Client: The target is riboflavin kinase from Lachnospiraceae: MQNSEKKHPLYTLSGRIVHGRGIGKKAGMPTANLEITKDMVIPKLGVYASEVKLGGSKYTGVTNVGLRPTVDSDKDITIETYILNFDGDIYEETIELELFVLLRRQQKFEDMTMLLEQLRKDCDKAKKYFGV

The starting minibinder is: MSEDEKRAEKIIKKMTPEQKAHYEKMGPGAYKRFKKIIREIMGEDISDEKLDRNADAVLENYAELLEELEENQ

Modelled complex:
Amino acid sequence: MQNSEKKHPLYTLSGRIVHGRGIGKKAGMPTANLEITKDMVIPKLGVYASEVKLGGSKYTGVTNVGLRPTVDSDKDITIETYILNFDGDIYEETIELELFVLLRRQQKFEDMTMLLEQLRKDCDKAKKYFGV
Amino acid sequence: MSEDEKRAEKIIKKMTPEQKAHYEKMGPGAYKRFKKIIREIMGEDISDEKLDRNADAVLENYAELLEELEENQ
């Protein structure tokens, strides 16, 4: 019997949640932005179906691993997760974040409606992936 | 004027003509569409107040999004 219940993440990360500047802020939806440390293994860029472990609970997420320009022309890695079915403030909390499958690469959006529609599709795919 | 249109109008008044023109390309009822999509993402049991706050935030951040879409592409 081929059964995918024992899925294995491509990446396992942990860290403190900091204030974000990405899709969550722009879409008015709270997202968890993982603090990047110099010892952290950085995932390949893209949008992933993910799981968030916080306080003994596990949540489905959609994680965007991306780049943001800095003032000095450098680029900062960002790891921003929208946590499905979660309504809380986890700023400064520590989470474990597991990225399971790459859903897509970053995309150019013509307007905010298209961005929101894509986020909806990403959430639907993540839920389907985990059977939720 | 619907409540959704009243809320959107208050925020749109703060936009530049250029930003407003871009918003208008999304067509009539864009704010209501934001709310519909957000509810589909966050769940049907989200309160109307929280839904309104999220839709307002989408519109308030629209100018920053427009710049980022152009620069990140």

Consultant: Every structure and outcome here is a computed prediction of how the proteins fit together, not a measurement.

Client: What does the binder change M26E do in the first round?

Consultant: It scores above the starting design and is kept. In binder helix 2, methionine only rests against target D111. Glutamate also touches target M112 and forms hydrogen bonds to the backbone of M112 and T113 and to the T113 side chain. Binder R33 gains a hydrogen bond to T113 too. These bonds probably outweigh the cost of placing a negative charge near D111.

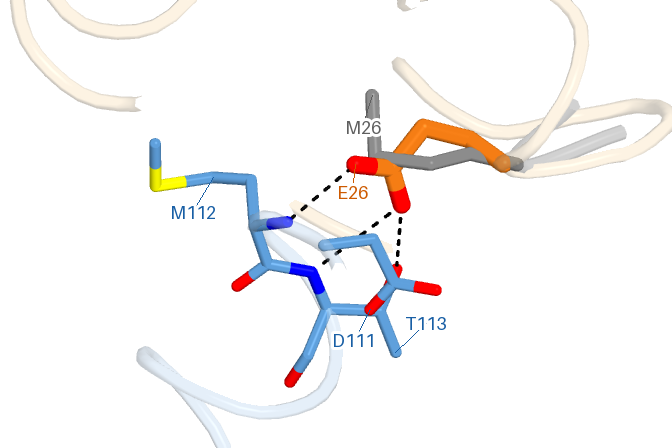
M26E beside target D111, M112 and T113, with the old side chain gray, the new one orange and target residues blue. Dashes in these pictures mark polar contacts in a single prediction; the description keeps to bonds found in a majority of the models.

Client: What about reversing that charge with E26R?

Consultant: It scores far below the best design so far. Arginine makes a salt bridge with target D111, but the hydrogen bonds to M112 and T113 disappear, including the one from binder R33. Backbone NH groups need an acceptor, which arginine's side chain cannot supply, and charge pairing seems a poor substitute.

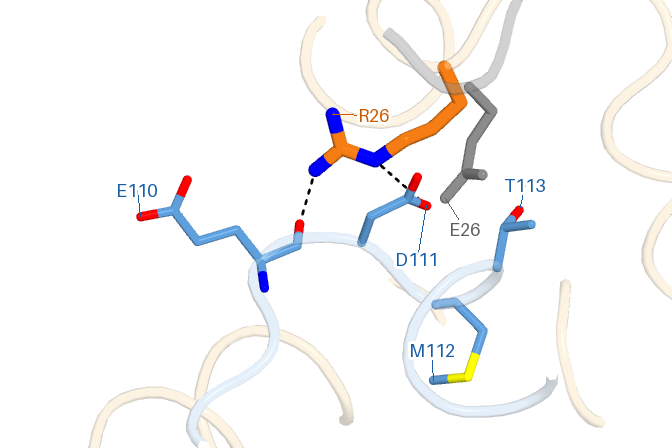
E26R with target E110, D111, M112 and T113.

Client: And E26P?

Consultant: Proline is predicted to destabilize the complex greatly. It still touches target D111 but cannot make glutamate's hydrogen bonds, and binder R33 again loses target T113. Its ring may also strain helix 2.

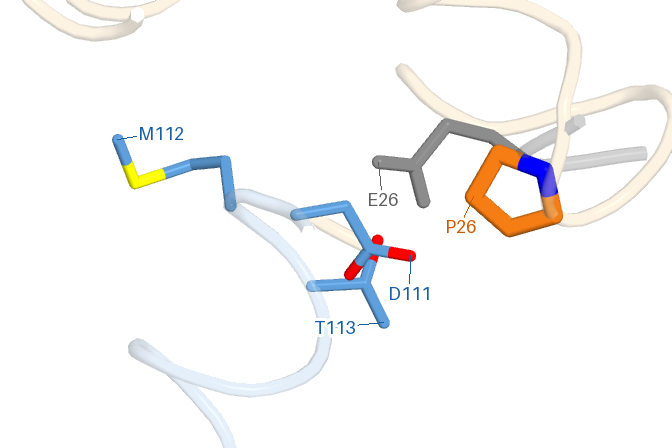
E26P near target D111, M112 and T113.

Client: How does F34N fare?

Consultant: It comes out behind in the prediction, so F34 stays. From binder helix 3, phenylalanine lies against target M112, T113 and L116. Asparagine keeps L116 and forms a hydrogen bond to T113 but loses M112, while binder E26 and R33 each give up a bond to T113. A small polar group probably covers this largely nonpolar patch less well.

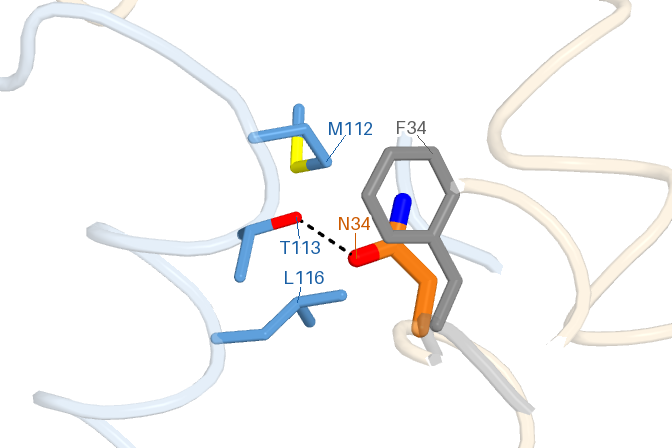
F34N with target M112, T113 and L116.

Client: What happens with E26W?

Consultant: It scores far below the best design so far. Tryptophan touches target D111 and M112, as glutamate does, but lacks its hydrogen bonds, and binder R33 loses target T113. This suggests that filling the space is not enough.

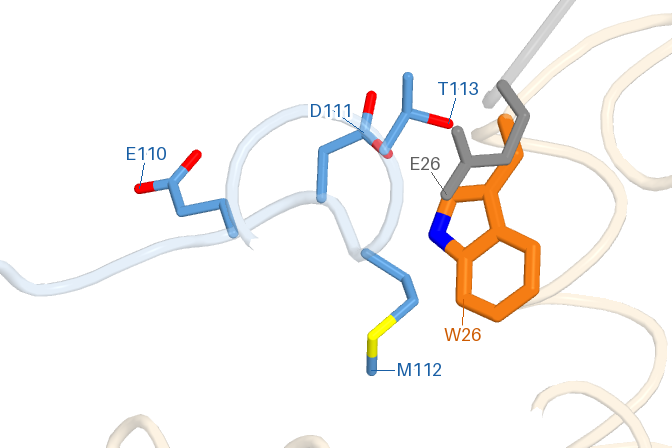
E26W alongside target E110, D111, M112 and T113.

Client: What about E26L, N54L and E68I together?

Consultant: They come out far behind in the prediction and are dropped. Binder L26 retains only the contact with target D111. In helix 4, L54 merely grazes the target, like the asparagine before it, and I68 trades salt bridges with target R21 and K26 for contact with I23. Losing E26 is a likely cause, though this round cannot separate the changes.

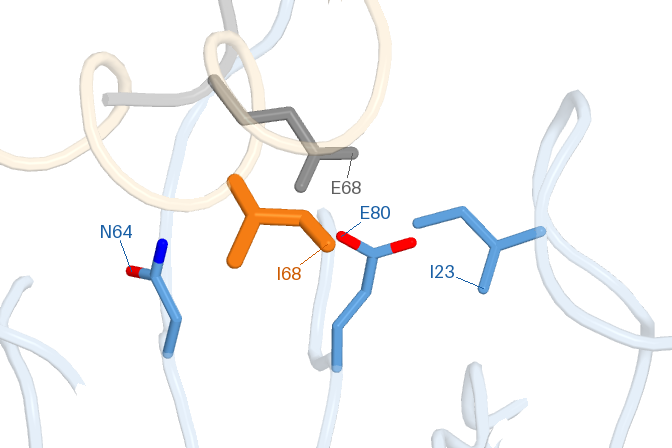
E68I with target I23, N64 and E80, the old binder overlaid on the new pose.

Client: Does E64Q make a difference?

Consultant: It scores about level with the best design so far and is not kept. Binder E64, in helix 4, forms a salt bridge with target K26, which glutamine only brushes. That charge pair apparently adds little.

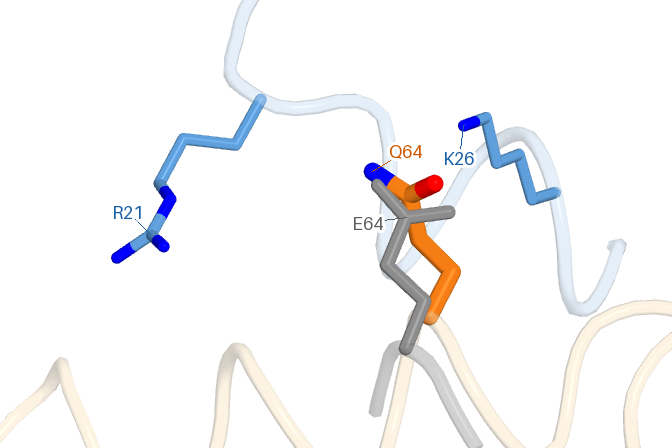
E64Q near target R21 and K26.

Client: And L69I?

Consultant: The prediction is essentially unchanged, and L69 stays. Late in binder helix 4, both side chains sit against target F109 and L115, and isoleucine also reaches I23. This nonpolar patch seems to accept either shape.

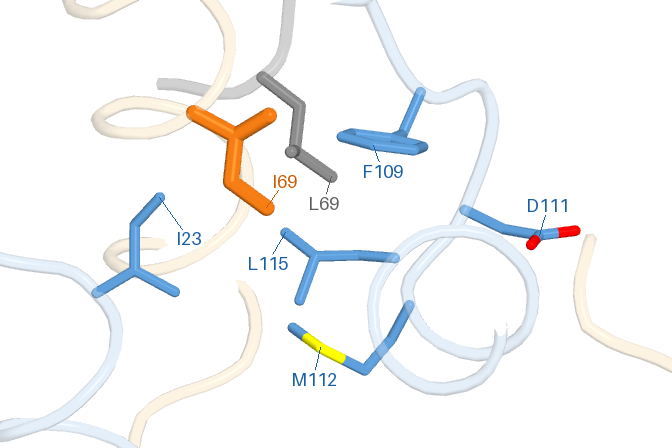
L69I among target I23, F109 and L115.

Client: How does the round with K25R, F34P and N54Q go?

Consultant: The combination is predicted to destabilize the complex greatly and is discarded. In binder helix 2, R25 loses lysine's faint contact with target D111. P34 gives up the aromatic ring's packing and only skims target T113 and L116, while Q54 gains a hydrogen bond to the backbone of target G28. Binder E26 also loses its hold on target M112. Proline may distort helix 3, but its effect is not isolated.

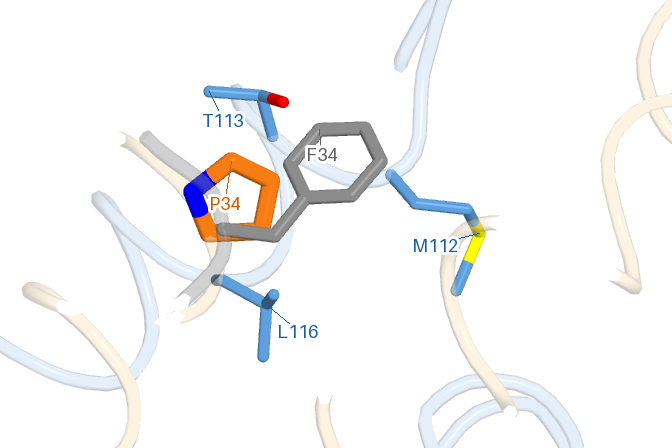
F34P with target M112, T113 and L116.

Client: What does A57Y do?

Consultant: It comes out about even, so A57 remains. In binder helix 4, alanine lightly touches target K26, A27 and G28, whereas tyrosine lies against target K25 and A27. The contacts don't explain why the added packing brings no gain.

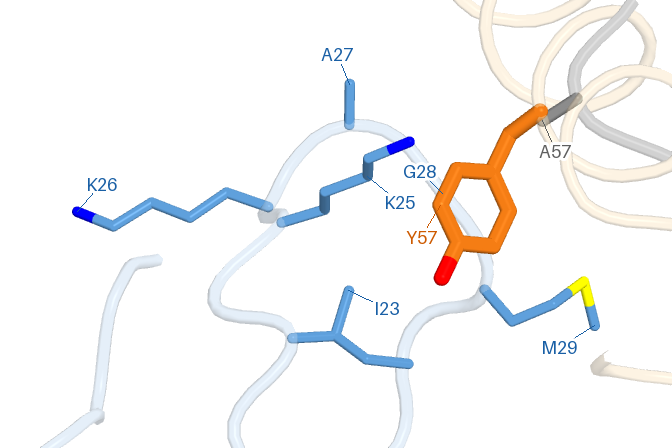
A57Y beside target K25, K26, A27 and G28.

Client: What about E26Y, F34L and E68Y?

Consultant: That set scores far below the best design so far and is dropped. The binder cannot be placed reliably, so its new contacts are unknown. The changes remove the glutamate bonded to target M112 and T113, the ring against L116, and the charge paired with target R21 and K26. Any of these losses could contribute.

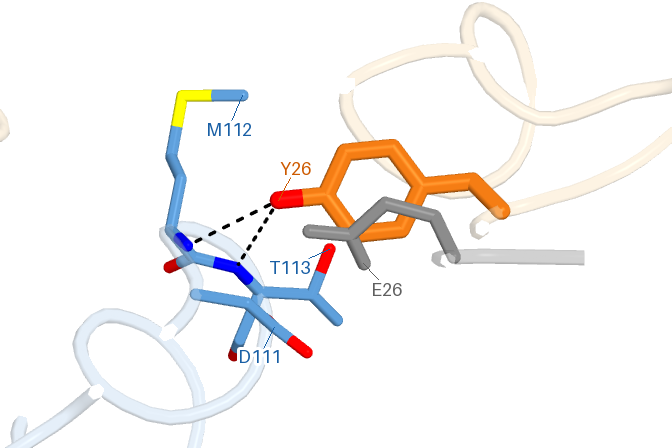
E26Y with target D111, M112 and T113.

Client: And F34Y with N54E?

Consultant: The pair comes out ahead in the prediction, and both carry forward. Binder Y34 preserves the ring's contacts with target M112, T113 and L116. E54 forms a hydrogen bond to the backbone of target M29, a loop residue that asparagine hardly reaches. Either change could be responsible. Binder R33 loses target T113 here too, which suggests that contact is dispensable.

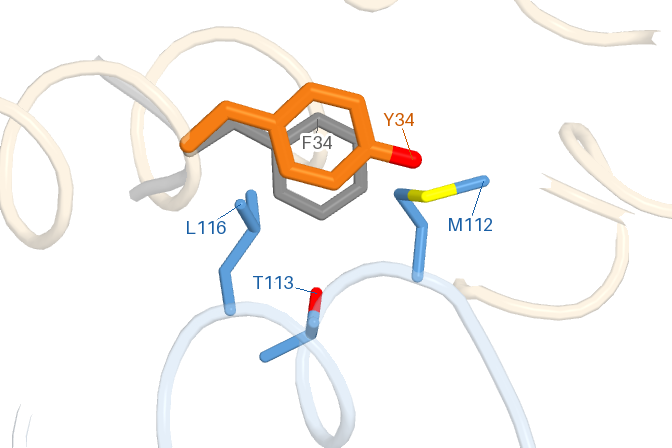
F34Y against target M112, T113 and L116.

Client: What comes of E54Y, L65N and E71R?

Consultant: Together they are predicted to stabilize the complex, giving a new best design so far. All lie in binder helix 4. Y54 exchanges the backbone hydrogen bond for packing against target G28 and M29, and N65 touches target M112 as leucine does. Position 71 switches partners: glutamate pairs with target R104 and contacts Q106, Q107 and F109, whereas arginine forms a salt bridge with target E80 and a hydrogen bond to T78, despite lying against the positive R68. Binder Q73 also gains a backbone hydrogen bond with target Q107. The new polar contacts may help, but no single change can take the credit.

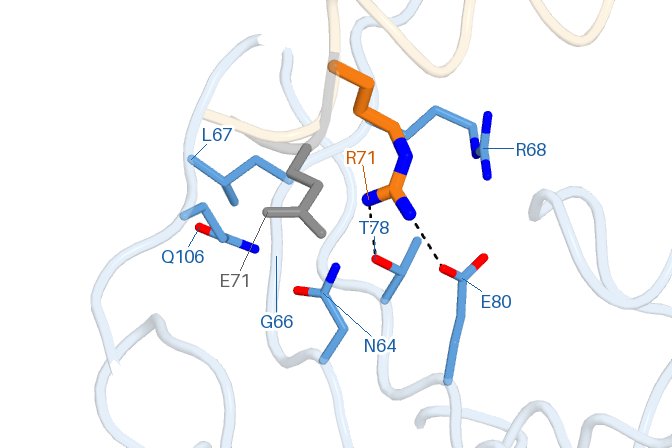
E71R with target R68, T78, E80 and Q106.

Client: How does I41D do?

Consultant: It comes out far behind in the prediction, so I41 stays. From binder helix 3, isoleucine nestles among target M29, Y82, L119 and R120. Aspartate keeps M29 and forms a hydrogen bond to Y82 but loses the other two. Burying a charge in this mostly greasy pocket probably costs more than that bond returns.

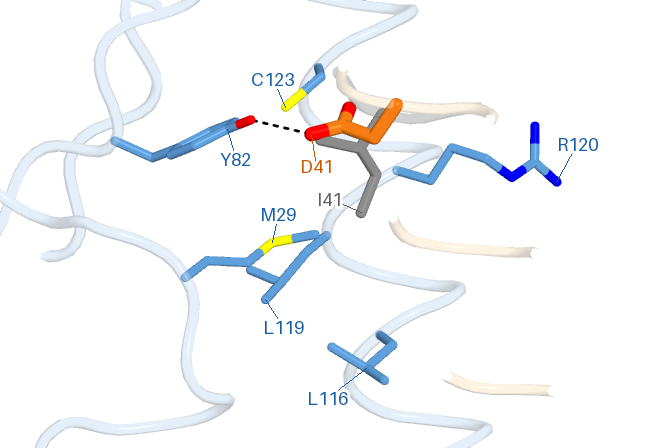
I41D among target M29, Y82, L119 and R120.

Client: What about N61S, E68Q and N72S?

Consultant: They score below the best design so far and are not kept. Binder position 61, in helix 4, has no consistent contact either way. Q68 loses the salt bridge with target R68. In the binder's tail, S72 touches target Q107 and K108 but lacks asparagine's hydrogen bonds to target N64 and the K108 backbone, and binder Q73 loses its bond to Q107. A looser tail is a plausible explanation.

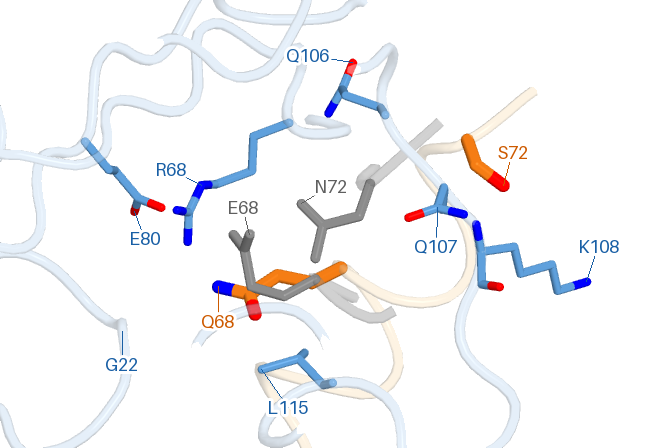
N72S and E68Q with target R68, E80, Q107 and K108, the old binder overlaid on the new pose.

Client: And E26R combined with V58A?

Consultant: The pair is predicted to destabilize the complex greatly and is rejected. Arginine again swaps the hydrogen bonds to target M112 and T113 for a salt bridge with D111. In binder helix 4, A58 touches target A27 in place of valine's contact with M112. The earlier result for E26R alone points to that change, though V58A may contribute.

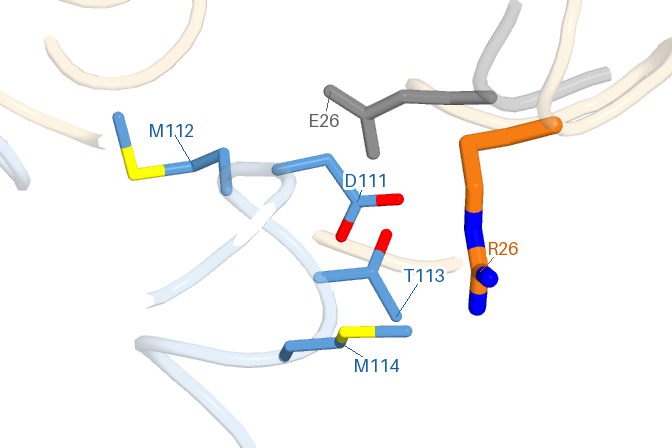
E26R near target D111, M112, T113 and M114.

Client: Which design is best overall?

Consultant: The one carrying M26E, F34Y, N54Y, L65N and E71R, which scores far above the start and has a confidently predicted interface.

Its sequence is: MSEDEKRAEKIIKKMTPEQKAHYEKEGPGAYKRYKKIIREIMGEDISDEKLDRYADAVLENYAENLEELERNQ

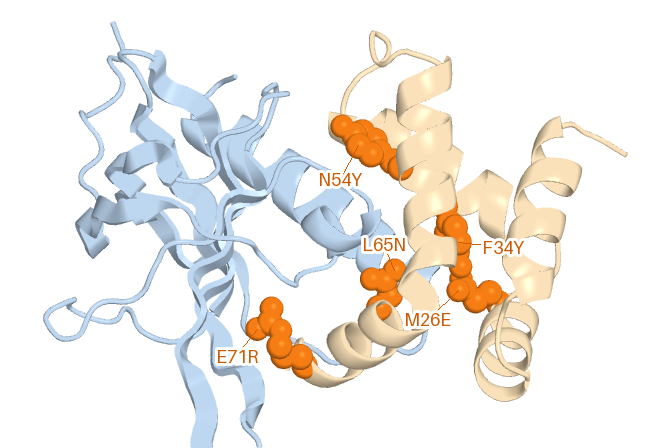
The whole final complex, with the target pale blue, the binder pale orange and side chains that differ from the start as orange spheres.

Client: What does this target want from a binder?

Consultant: The predictions most clearly favor glutamate at binder position 26, accepting hydrogen bonds from target M112 and T113. They also favor an aromatic ring at 34, over target M112 and L116, and a nonpolar side chain such as isoleucine at 41, among target M29, Y82 and L119. Leucine and isoleucine serve about equally at 69. Binder Y54, N65 and R71 are supported only as a group, as are the polar contacts of E68 and N72.

They disfavor replacing binder E26, even with a charge complementary to target D111, as well as a small polar residue at 34, aspartate at 41, and probably proline in the contacting helices. Extra bulk at binder position 57 and the salt bridge from 64 make little predicted difference.